# Mutating a nanobody against a bacterial GIY-YIG domain-containing protein

Target, a bacterial GIY-YIG domain-containing protein: MYYIYMLRCKDGSLYTGYTNDVAARLAKHQAGEAAKYTRAKLPVELVYQEEFESKSEAMKREAAIKKLSKREKEELVK

Starting nanobody, numbered sequentially along the chain: QVQLQESGGGLVQAGGSLRLSCAASGRTFGKLLMAWFRQTPGKEREFVAAILWSDGKALYADSVKGRLTISRGNAKNTVSLQMNVLKPDDTAVYYCAAYYESGRRVTSYWGQGTQVTVSS

Predicted structure:
Amino acid sequence: MYYIYMLRCKDGSLYTGYTNDVAARLAKHQAGEAAKYTRAKLPVELVYQEEFESKSEAMKREAAIKKLSKREKEELVK
Amino acid sequence: QVQLQESGGGLVQAGGSLRLSCAASGRTFGKLLMAWFRQTPGKEREFVAAILWSDGKALYADSVKGRLTISRGNAKNTVSLQMNVLKPDDTAVYYCAAYYESGRRVTSYWGQGTQVTVSS
């Protein structure tokens, strides 16, 4: 199974990623070992996830979410 | 609804040990992980350790590797943080957190914190 997930960063921004293990990926972000963007904005909070059967579908969804406006992203995690 | 209660904090000399515990009550299903964070006045909360609920794997901040150990506790829905070779820099309020999924939402719950003070 693959997932897209969204993190609430310290500055209030939303980060979107994909993974096959959301809990492990969250812990890596908190440890500063995942992404430069989130490392600069710790602590982060996992607020959203969606499950997919394939990696390609998760990647398509991640790309689609990254094109959303801030308001649209906020509606997703609301 | 989930409530978290930390215990085990206190005053200890540098080089000493403490064991923190955190008990979660309310629900048991949908738990993704539990974690410890710590905070000193004027700073953001700092990640310490996490334990993944599905397989018991642990991750640690570099500053605590080899000295602190997170584990699932004896009682259901508990975690412990064994703290060895404590340093003055470990002085902080330690918070327990638990992350739960419900559909696409993920919710975190936090305890009130327990003070750990390490004197030289």
């Amino acid at each position: 199974m693959y997932y897209i997930y969204m993190l609430r960063c310290k500055d209030g921004s939303l980060y979107t990623g994909y993974t096959n293990d959301v809990a492990a990926r969250l812990a890596k972000h908190q440890a500063g070992e995942a992404a430069k963007y989130t490392r600069a904005k710790l602590p982060v909070e996992l607020v959203y996830q969606e499950e997919f059967e394939s990696k390609s579908e998760a990647m398509k969804r991640e790309a689609a979410i990254k094109k959303l406006s801030k308001r649209e992203k906020e509606e997703l995690v609301k | 609804q989930v409530q978290l209660q930390e215990s085990g904090g206190g005053l200890v000399q540098a080089g000493g040990s403490l064991r923190l515990s955190c008990a979660a009550s309310g629900r048991t299903f949908g738990k993704l992980l539990m974690a410890w964070f710590r905070q000193t006045p004027g700073k953001e909360r700092e990640f310490v350790a996490a334990i993944l609920w599905s397989d018991g794997k642990a991750l640690y901040a570099d500053s605590v590797k080899g000295r602190l150990t997170i584990s699932r506790g004896n009682a259901k829905n508990t975690v412990s943080l064994q703290m060895n070779v404590l340093k003055p820099d470990d002085t902080a309020v330690y918070y327990c957190a638990a992350y739960y999924e419900s559909g696409r939402r993920v919710t975190s719950y936090w305890g009130q914190g327990t003070q750990v003070t390490v004197s030289s």

All structures and effects on binding were computed, and none was measured.

Trial 1. Leu33Phe/Tyr99Leu/Arg105Ser gave a large predicted loss, so the starting design remained the running best. In CDR1, Leu33 had rested against target Ala23. In CDR3, Tyr99 had touched target Leu26 and hydrogen-bonded to Glu45, while Arg105 had lain along the target's Val77 and Lys78, hydrogen-bonding to the latter's backbone. The mutant could not be placed reliably on the target, and no single mutation could be blamed.

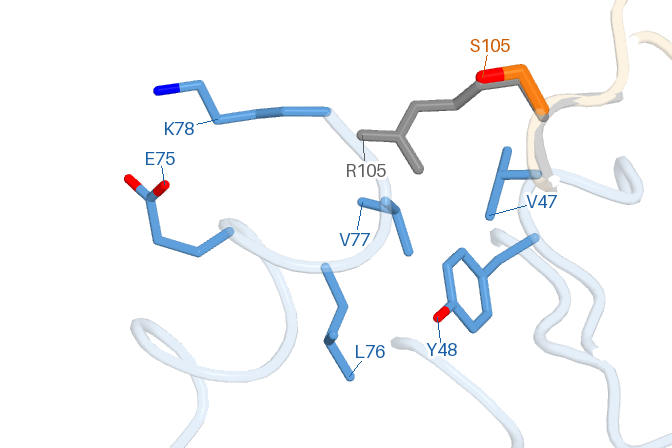
Arg105Ser near target Val77 and Lys78, with the old side chain in gray, the new one in orange and target residues in blue. Throughout, dashed lines are the polar contacts of just the one model drawn; the text goes by what most predictions agree on, which may be fewer bonds.

Trial 2. With Leu33Val/Tyr99Arg/Ser108Glu, the modelled interface deteriorated sharply, and the mutations were dropped. Again no reliable binding position emerged. Valine shortened the side chain facing target Ala23, and arginine replaced the ring beside target Leu26. Ser108, in CDR3, had hydrogen-bonded to target Glu45, which a glutamate might repel, but these effects could not be separated.

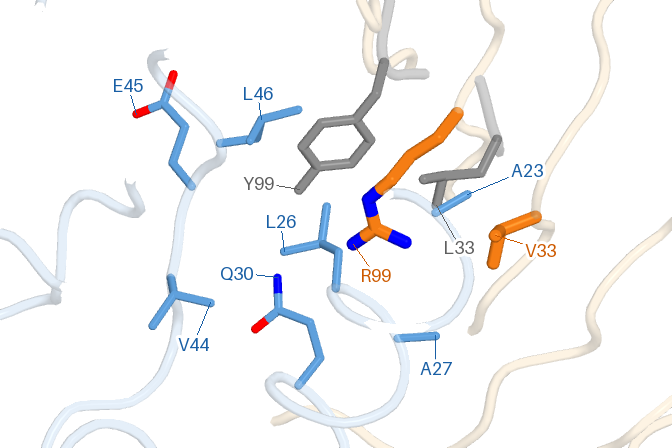
Tyr99Arg and Leu33Val near target Ala23, Leu26 and Glu45.

Trial 3. Tyr100Ile made predicted binding much stronger and became the running best. Neither residue at this CDR3 position was in steady contact with the target. Nearby, however, the binder's Gly103 gained a backbone hydrogen bond to target Gln49, and Arg105 settled against target Tyr48. The β-branched isoleucine may have favored a loop shape better matched to this target strand.

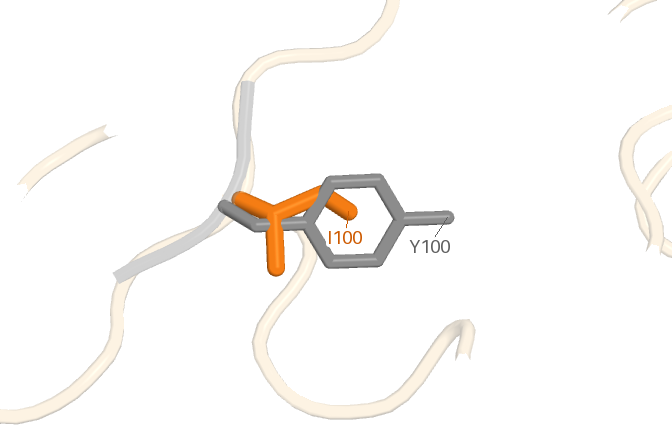
Tyr100Ile, with no target residue close enough to be drawn.

Trial 4. Leu59Val produced a predicted loss and was not kept. In CDR2, leucine had reached both Ala27 and Lys28 on a target helix, whereas the shorter valine reached only Ala27. The CDR3 contacts gained in trial 3 disappeared, and despite some new packing elsewhere, the binder's Arg104 came close to the like charge of target Arg61.

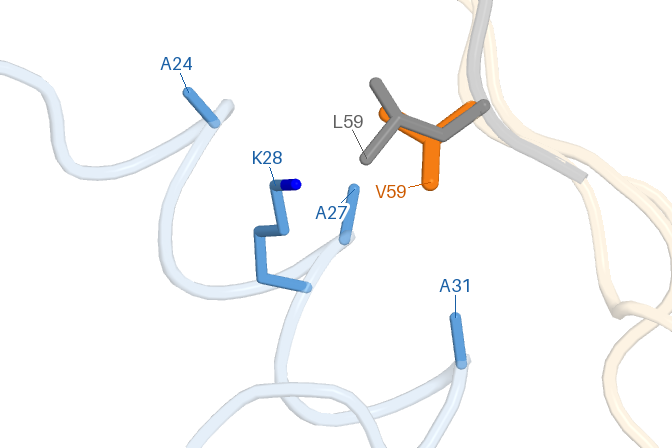
Leu59Val beside target Ala24, Ala27, Lys28 and Ala31.

Trial 5. Predicted binding was much weaker with Leu52Lys, which was discarded. Leu52, in CDR2, had covered target Ala23 and Ala24, but lysine kept only Ala23. Alanine side chains offer nothing to compensate a charge, so this patch probably suited leucine better. The binder's Glu44 gained a salt bridge to target Lys10, but its Lys65 lost one to target Glu33, and the gains of trial 3 again vanished.

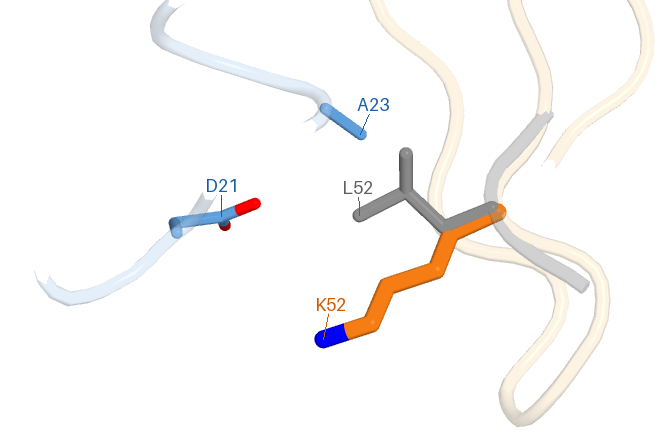
Leu52Lys near target Asp21 and Ala23, with the old binder laid onto the new pose.

Trial 6. Leu33Phe improved the modelled interface and joined Ile100 in the running best. Where leucine had touched target Ala23, the ring lay against Leu26 and Ala27, and the binder's neighboring Leu32 took over Ala23. Broader coverage of the helix's nonpolar face plausibly outweighed the framework contacts lost with target Gln30, Pro43 and Glu33. Phe33 had also been present in trial 1, a reminder that a combination can conceal a useful mutation.

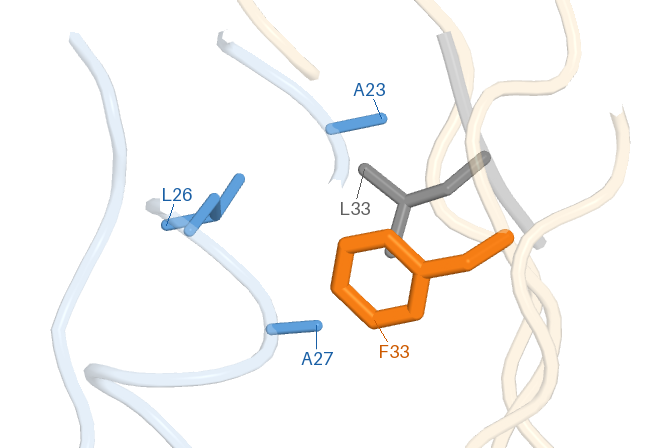
Leu33Phe beside target Ala23, Leu26 and Ala27.

Trial 7. Phe33Leu/Ile100Tyr/Glu101Gln brought a large predicted loss and was rejected. Leu33 fell back from target Leu26 and Ala27 to Ala23, and Tyr100 had no steady target contact. In CDR3, Gln101 preserved the hydrogen bond that glutamate had made to target Gln49. Undoing both earlier gains was a likely explanation, leaving the glutamine's own effect unknown.

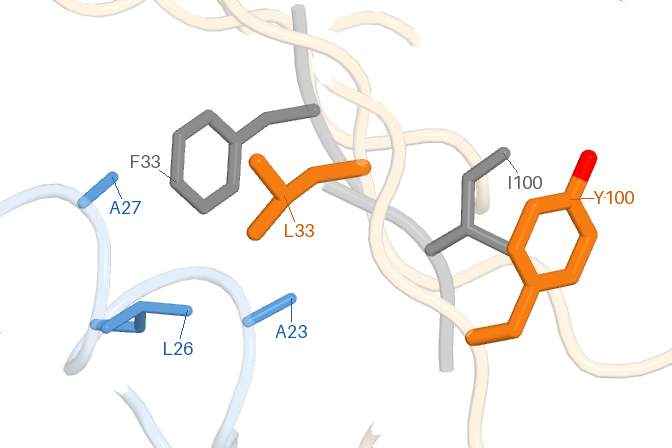
Phe33Leu and Ile100Tyr, with target Ala23, Leu26 and Ala27.

Trial 8. Gly30Asn/Gly56Asn/Ala58Thr left predicted binding about the same, and the running best stood. Binder position 30 lies in CDR1, and positions 56 and 58 in CDR2. None engaged the target steadily before or after, so the added polar groups had no lasting partners there.

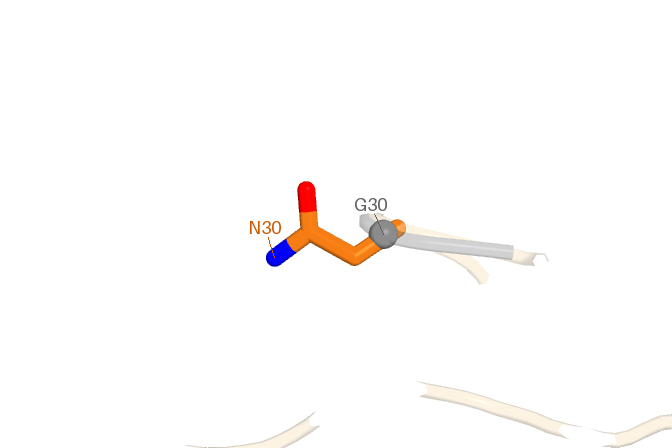
Gly30Asn, with no target residue within drawing range.

Trial 9. Gly56Asn alone gave a predicted loss and was set aside. The position still made no steady target contact, yet the binder's Phe47 lost target Gln30 and its Leu59 lost target Ala27. Replacing a flexible glycine may have disturbed CDR2, although the contacts did not explain why the same mutation was tolerated in trial 8.

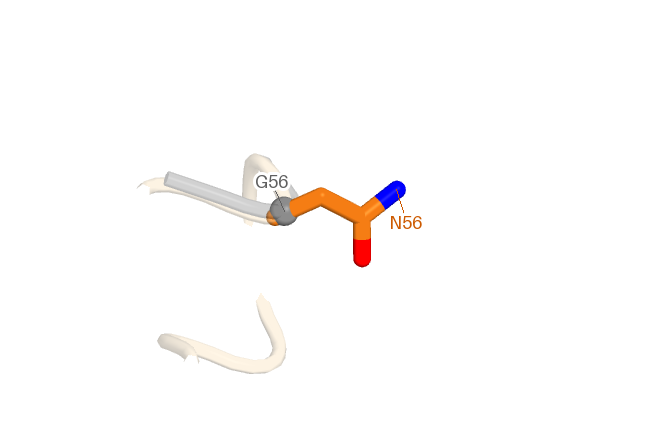
Gly56Asn, with the old binder laid onto the new pose and no target residue near enough to show.

Trial 10. Leu59Val, now in the presence of Phe33, made predicted binding much weaker and was not retained. Valine again held target Ala27 but not Lys28, and this time the binder shifted on the target. Its Leu32 left target Ala23, and Phe33 left Ala27. Its Arg104 gained a salt bridge to target Glu50 but also approached Arg61. In this background, leucine's longer reach seemed to help seat the binder.

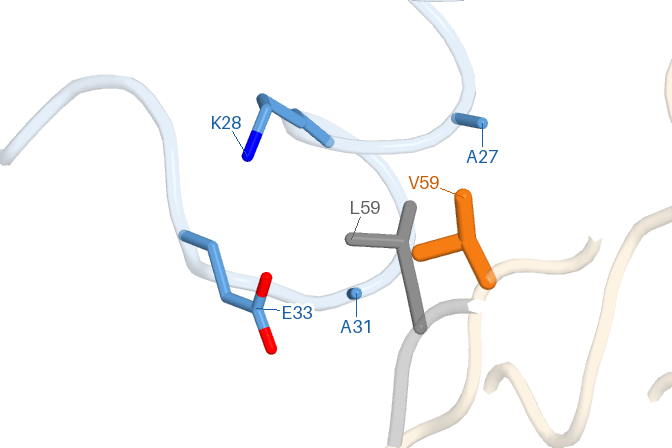
Leu59Val with target Ala27, Lys28, Ala31 and Glu33.

Trial 11. The modelled interface deteriorated with Asp55Asn/Ala58Thr/Glu101Gln, and none of these was carried forward. The CDR2 positions had no steady target contacts in either form. Gln101 still touched target Gln49 but lacked glutamate's hydrogen bond. A neutral amide is generally a weaker acceptor than a carboxylate, which made Gln101 a suspect, though it was not isolated and had kept that bond in trial 7.

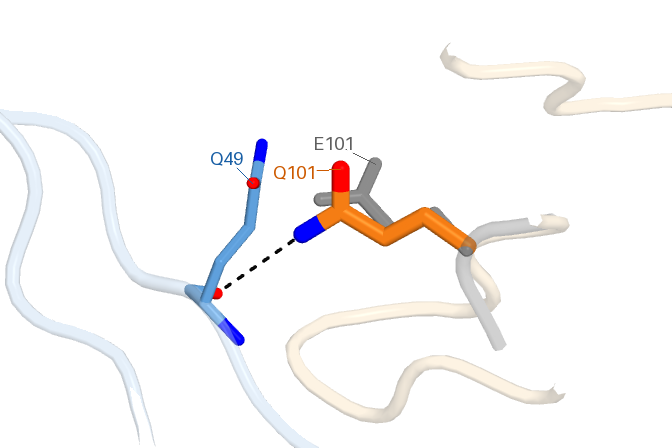
Glu101Gln beside target Gln49, with the old binder laid onto the new pose.

Trial 12. Asp55Asn by itself caused no appreciable predicted change and was not adopted. Neither side chain engaged the target, and a new hydrogen bond from the binder's Arg104 to the backbone of target Lys78 brought no evident benefit. The loss in trial 11 therefore probably involved its other mutations.

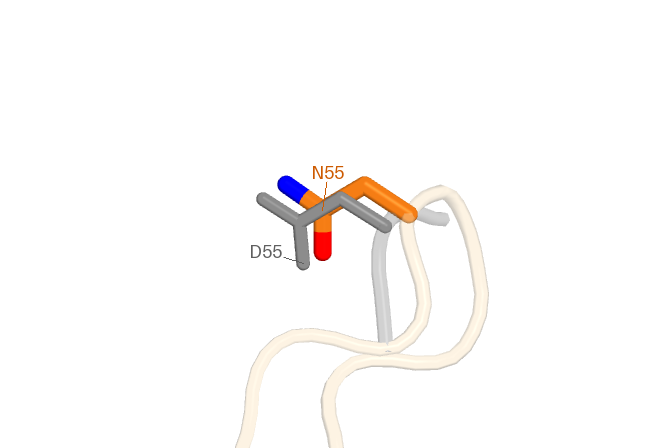
Asp55Asn, with no target residue close enough to appear.

Trial 13. A large predicted loss followed Tyr99Thr/Arg105Tyr/Val106Met, leaving the running best in place. Tyr99 had only grazed target Leu26 and Gln30. Arg105 had touched target Val47 and hydrogen-bonded to the backbone of Val77. Val106 had nestled against target Leu26 and Leu46, pairing its backbone with that of Leu46. With these CDR3 residues changed together, no dependable binding position was found, and the cause could not be narrowed down.

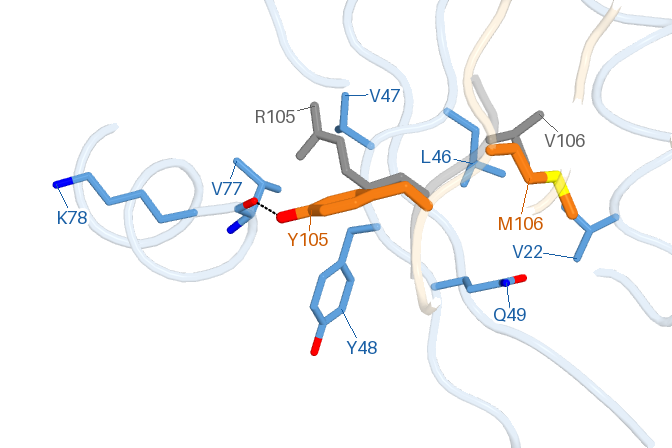
Val106Met and Arg105Tyr near target Val22, Leu46, Val47 and Val77.

Trial 14. Tyr99Phe left the modelled interface about as good as before and was not kept. Phenylalanine rested against target Gln30, which tyrosine had only brushed. The hydroxyl thus appeared dispensable here. The ring might have mattered more, but its replacements in trials 1, 2 and 13 all came with other mutations.

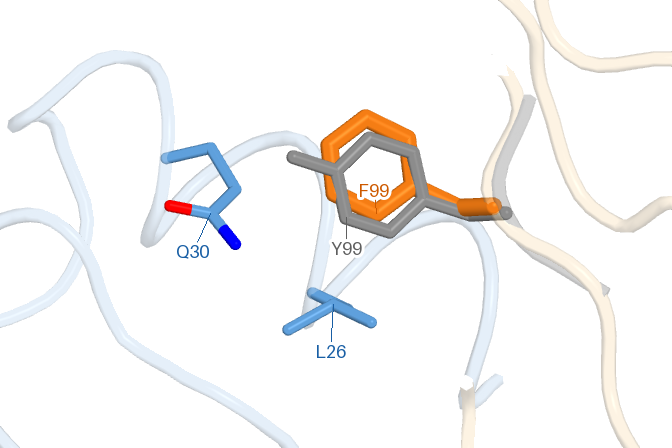
Tyr99Phe beside target Leu26 and Gln30.

Trial 15. Arg105Gln weakened predicted binding, so arginine stayed. Glutamine preserved the contact with target Val47 but lost the hydrogen bond to the backbone of Val77. Arginine's length and charged hydrogen-bond donors probably suited it better to reaching the target's C-terminal end.

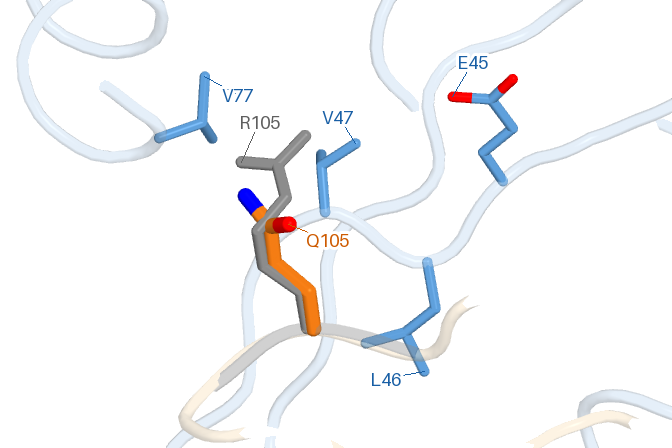
Arg105Gln near target Glu45, Leu46, Val47 and Val77.

Trial 16. Val106Leu caused a large predicted loss and was dropped. Leucine still touched target Leu46, but both the backbone hydrogen bond to that residue and the contact with target Leu26 were gone. Valine branches close to the backbone and favors extended conformations, which may have helped it pair with the target strand while touching the helix.

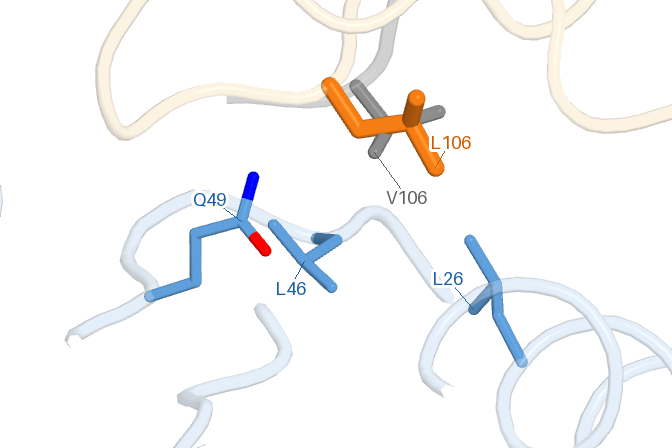
Val106Leu beside target Leu26, Leu46 and Gln49.

Trial 17. Lys31Leu/Leu59Val/Glu101Asp gave a predicted gain, and all were carried into the running best. Position 31, in CDR1, had no steady target contact before or after. Val59 again gave up target Lys28, while the shorter Asp101 kept the hydrogen bond to target Gln49. The binder's Phe37 regained target Gln30, Tyr99 regained Leu26, and Lys65 restored its salt bridge to Glu33, although Glu44 lost its bridge to Lys10. Because Leu59Val alone had twice brought a predicted loss, the benefit probably came from the other mutations or from the combination.

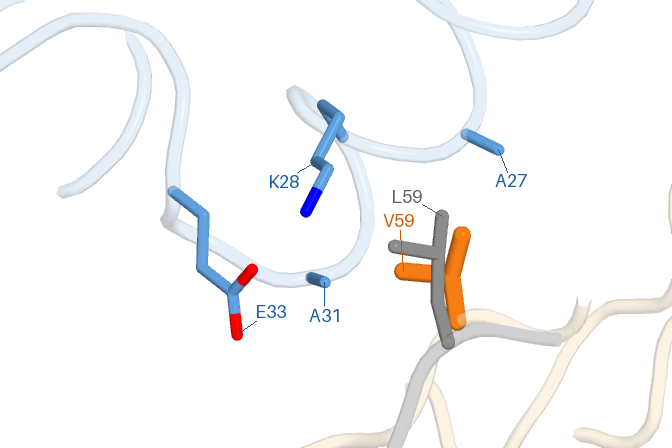
Leu59Val near target Ala27, Lys28, Ala31 and Glu33.

Trial 18. With Val106Phe, predicted binding was weaker, and valine was retained. Phenylalanine kept the contacts with target Leu26 and Leu46, including the backbone hydrogen bond, and also reached Val22 and Ala23. However, the binder's Phe33 lost target Ala27. The larger ring may have nudged CDR1 out of place, so touching more of the target did not amount to a better fit.

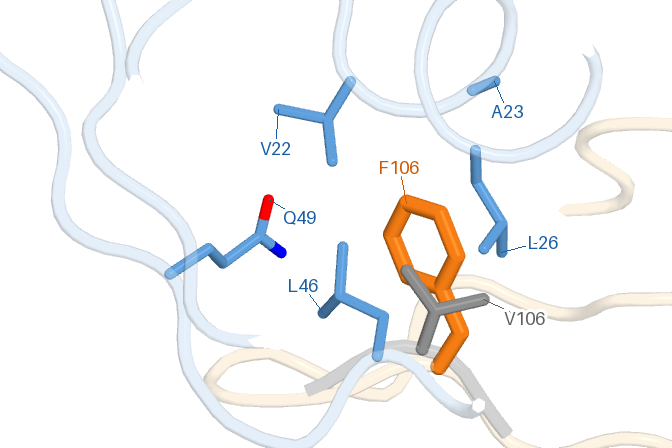
Val106Phe among target Val22, Ala23, Leu26, Leu46 and Gln49.

The best design overall came from trial 17 and carried Lys31Leu/Leu33Phe/Leu59Val/Tyr100Ile/Glu101Asp. Its interface was modelled with confidence, and its predicted binding was much stronger than that of the start.

Final nanobody: QVQLQESGGGLVQAGGSLRLSCAASGRTFGLLFMAWFRQTPGKEREFVAAILWSDGKAVYADSVKGRLTISRGNAKNTVSLQMNVLKPDDTAVYYCAAYIDSGRRVTSYWGQGTQVTVSS

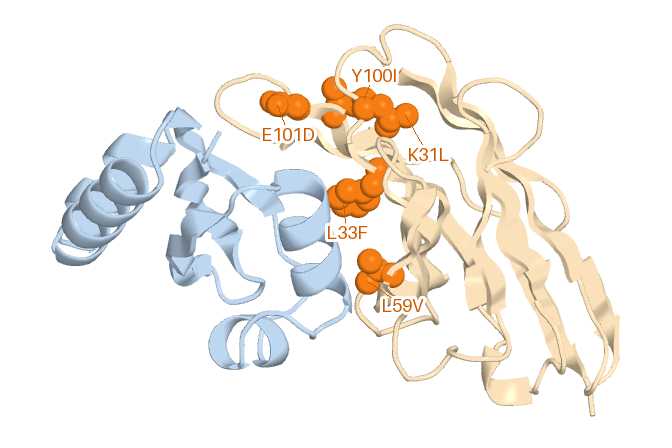
The final complex, with the target in pale blue, the binder in pale orange and the side chains that differ from the start as orange spheres.

The predictions favored a nonpolar cover for the target helix running from Ala23 to Ala31. The binder supplied Phe33 against Ala23, Leu26 and Ala27, and Leu52 against Ala23 and Ala24, supported by Leu32, Tyr99 and the framework's Phe37 and Phe47. Position 99 accepted either tyrosine or phenylalanine when tested. At position 59, leucine was preferred unless valine came with Leu31 and Asp101.

Along the target strand from Leu46 to Gln49, the predictions favored a CDR3 able to make backbone hydrogen bonds, through Val106 to Leu46 and through Gly103 and Arg104 to Gln49. This went with a compact valine at 106, arginine at 105, an acidic residue at 101 facing Gln49, and isoleucine at 100, which apparently acted indirectly.

The predictions argued against lysine at binder position 52, leucine or phenylalanine at 106, glutamine at 105, Gly56Asn on its own, and the combinations that replaced the ring at 99. Throughout, an added contact or salt bridge was a poor guide when the binder's hold on the helix or the strand loosened in exchange.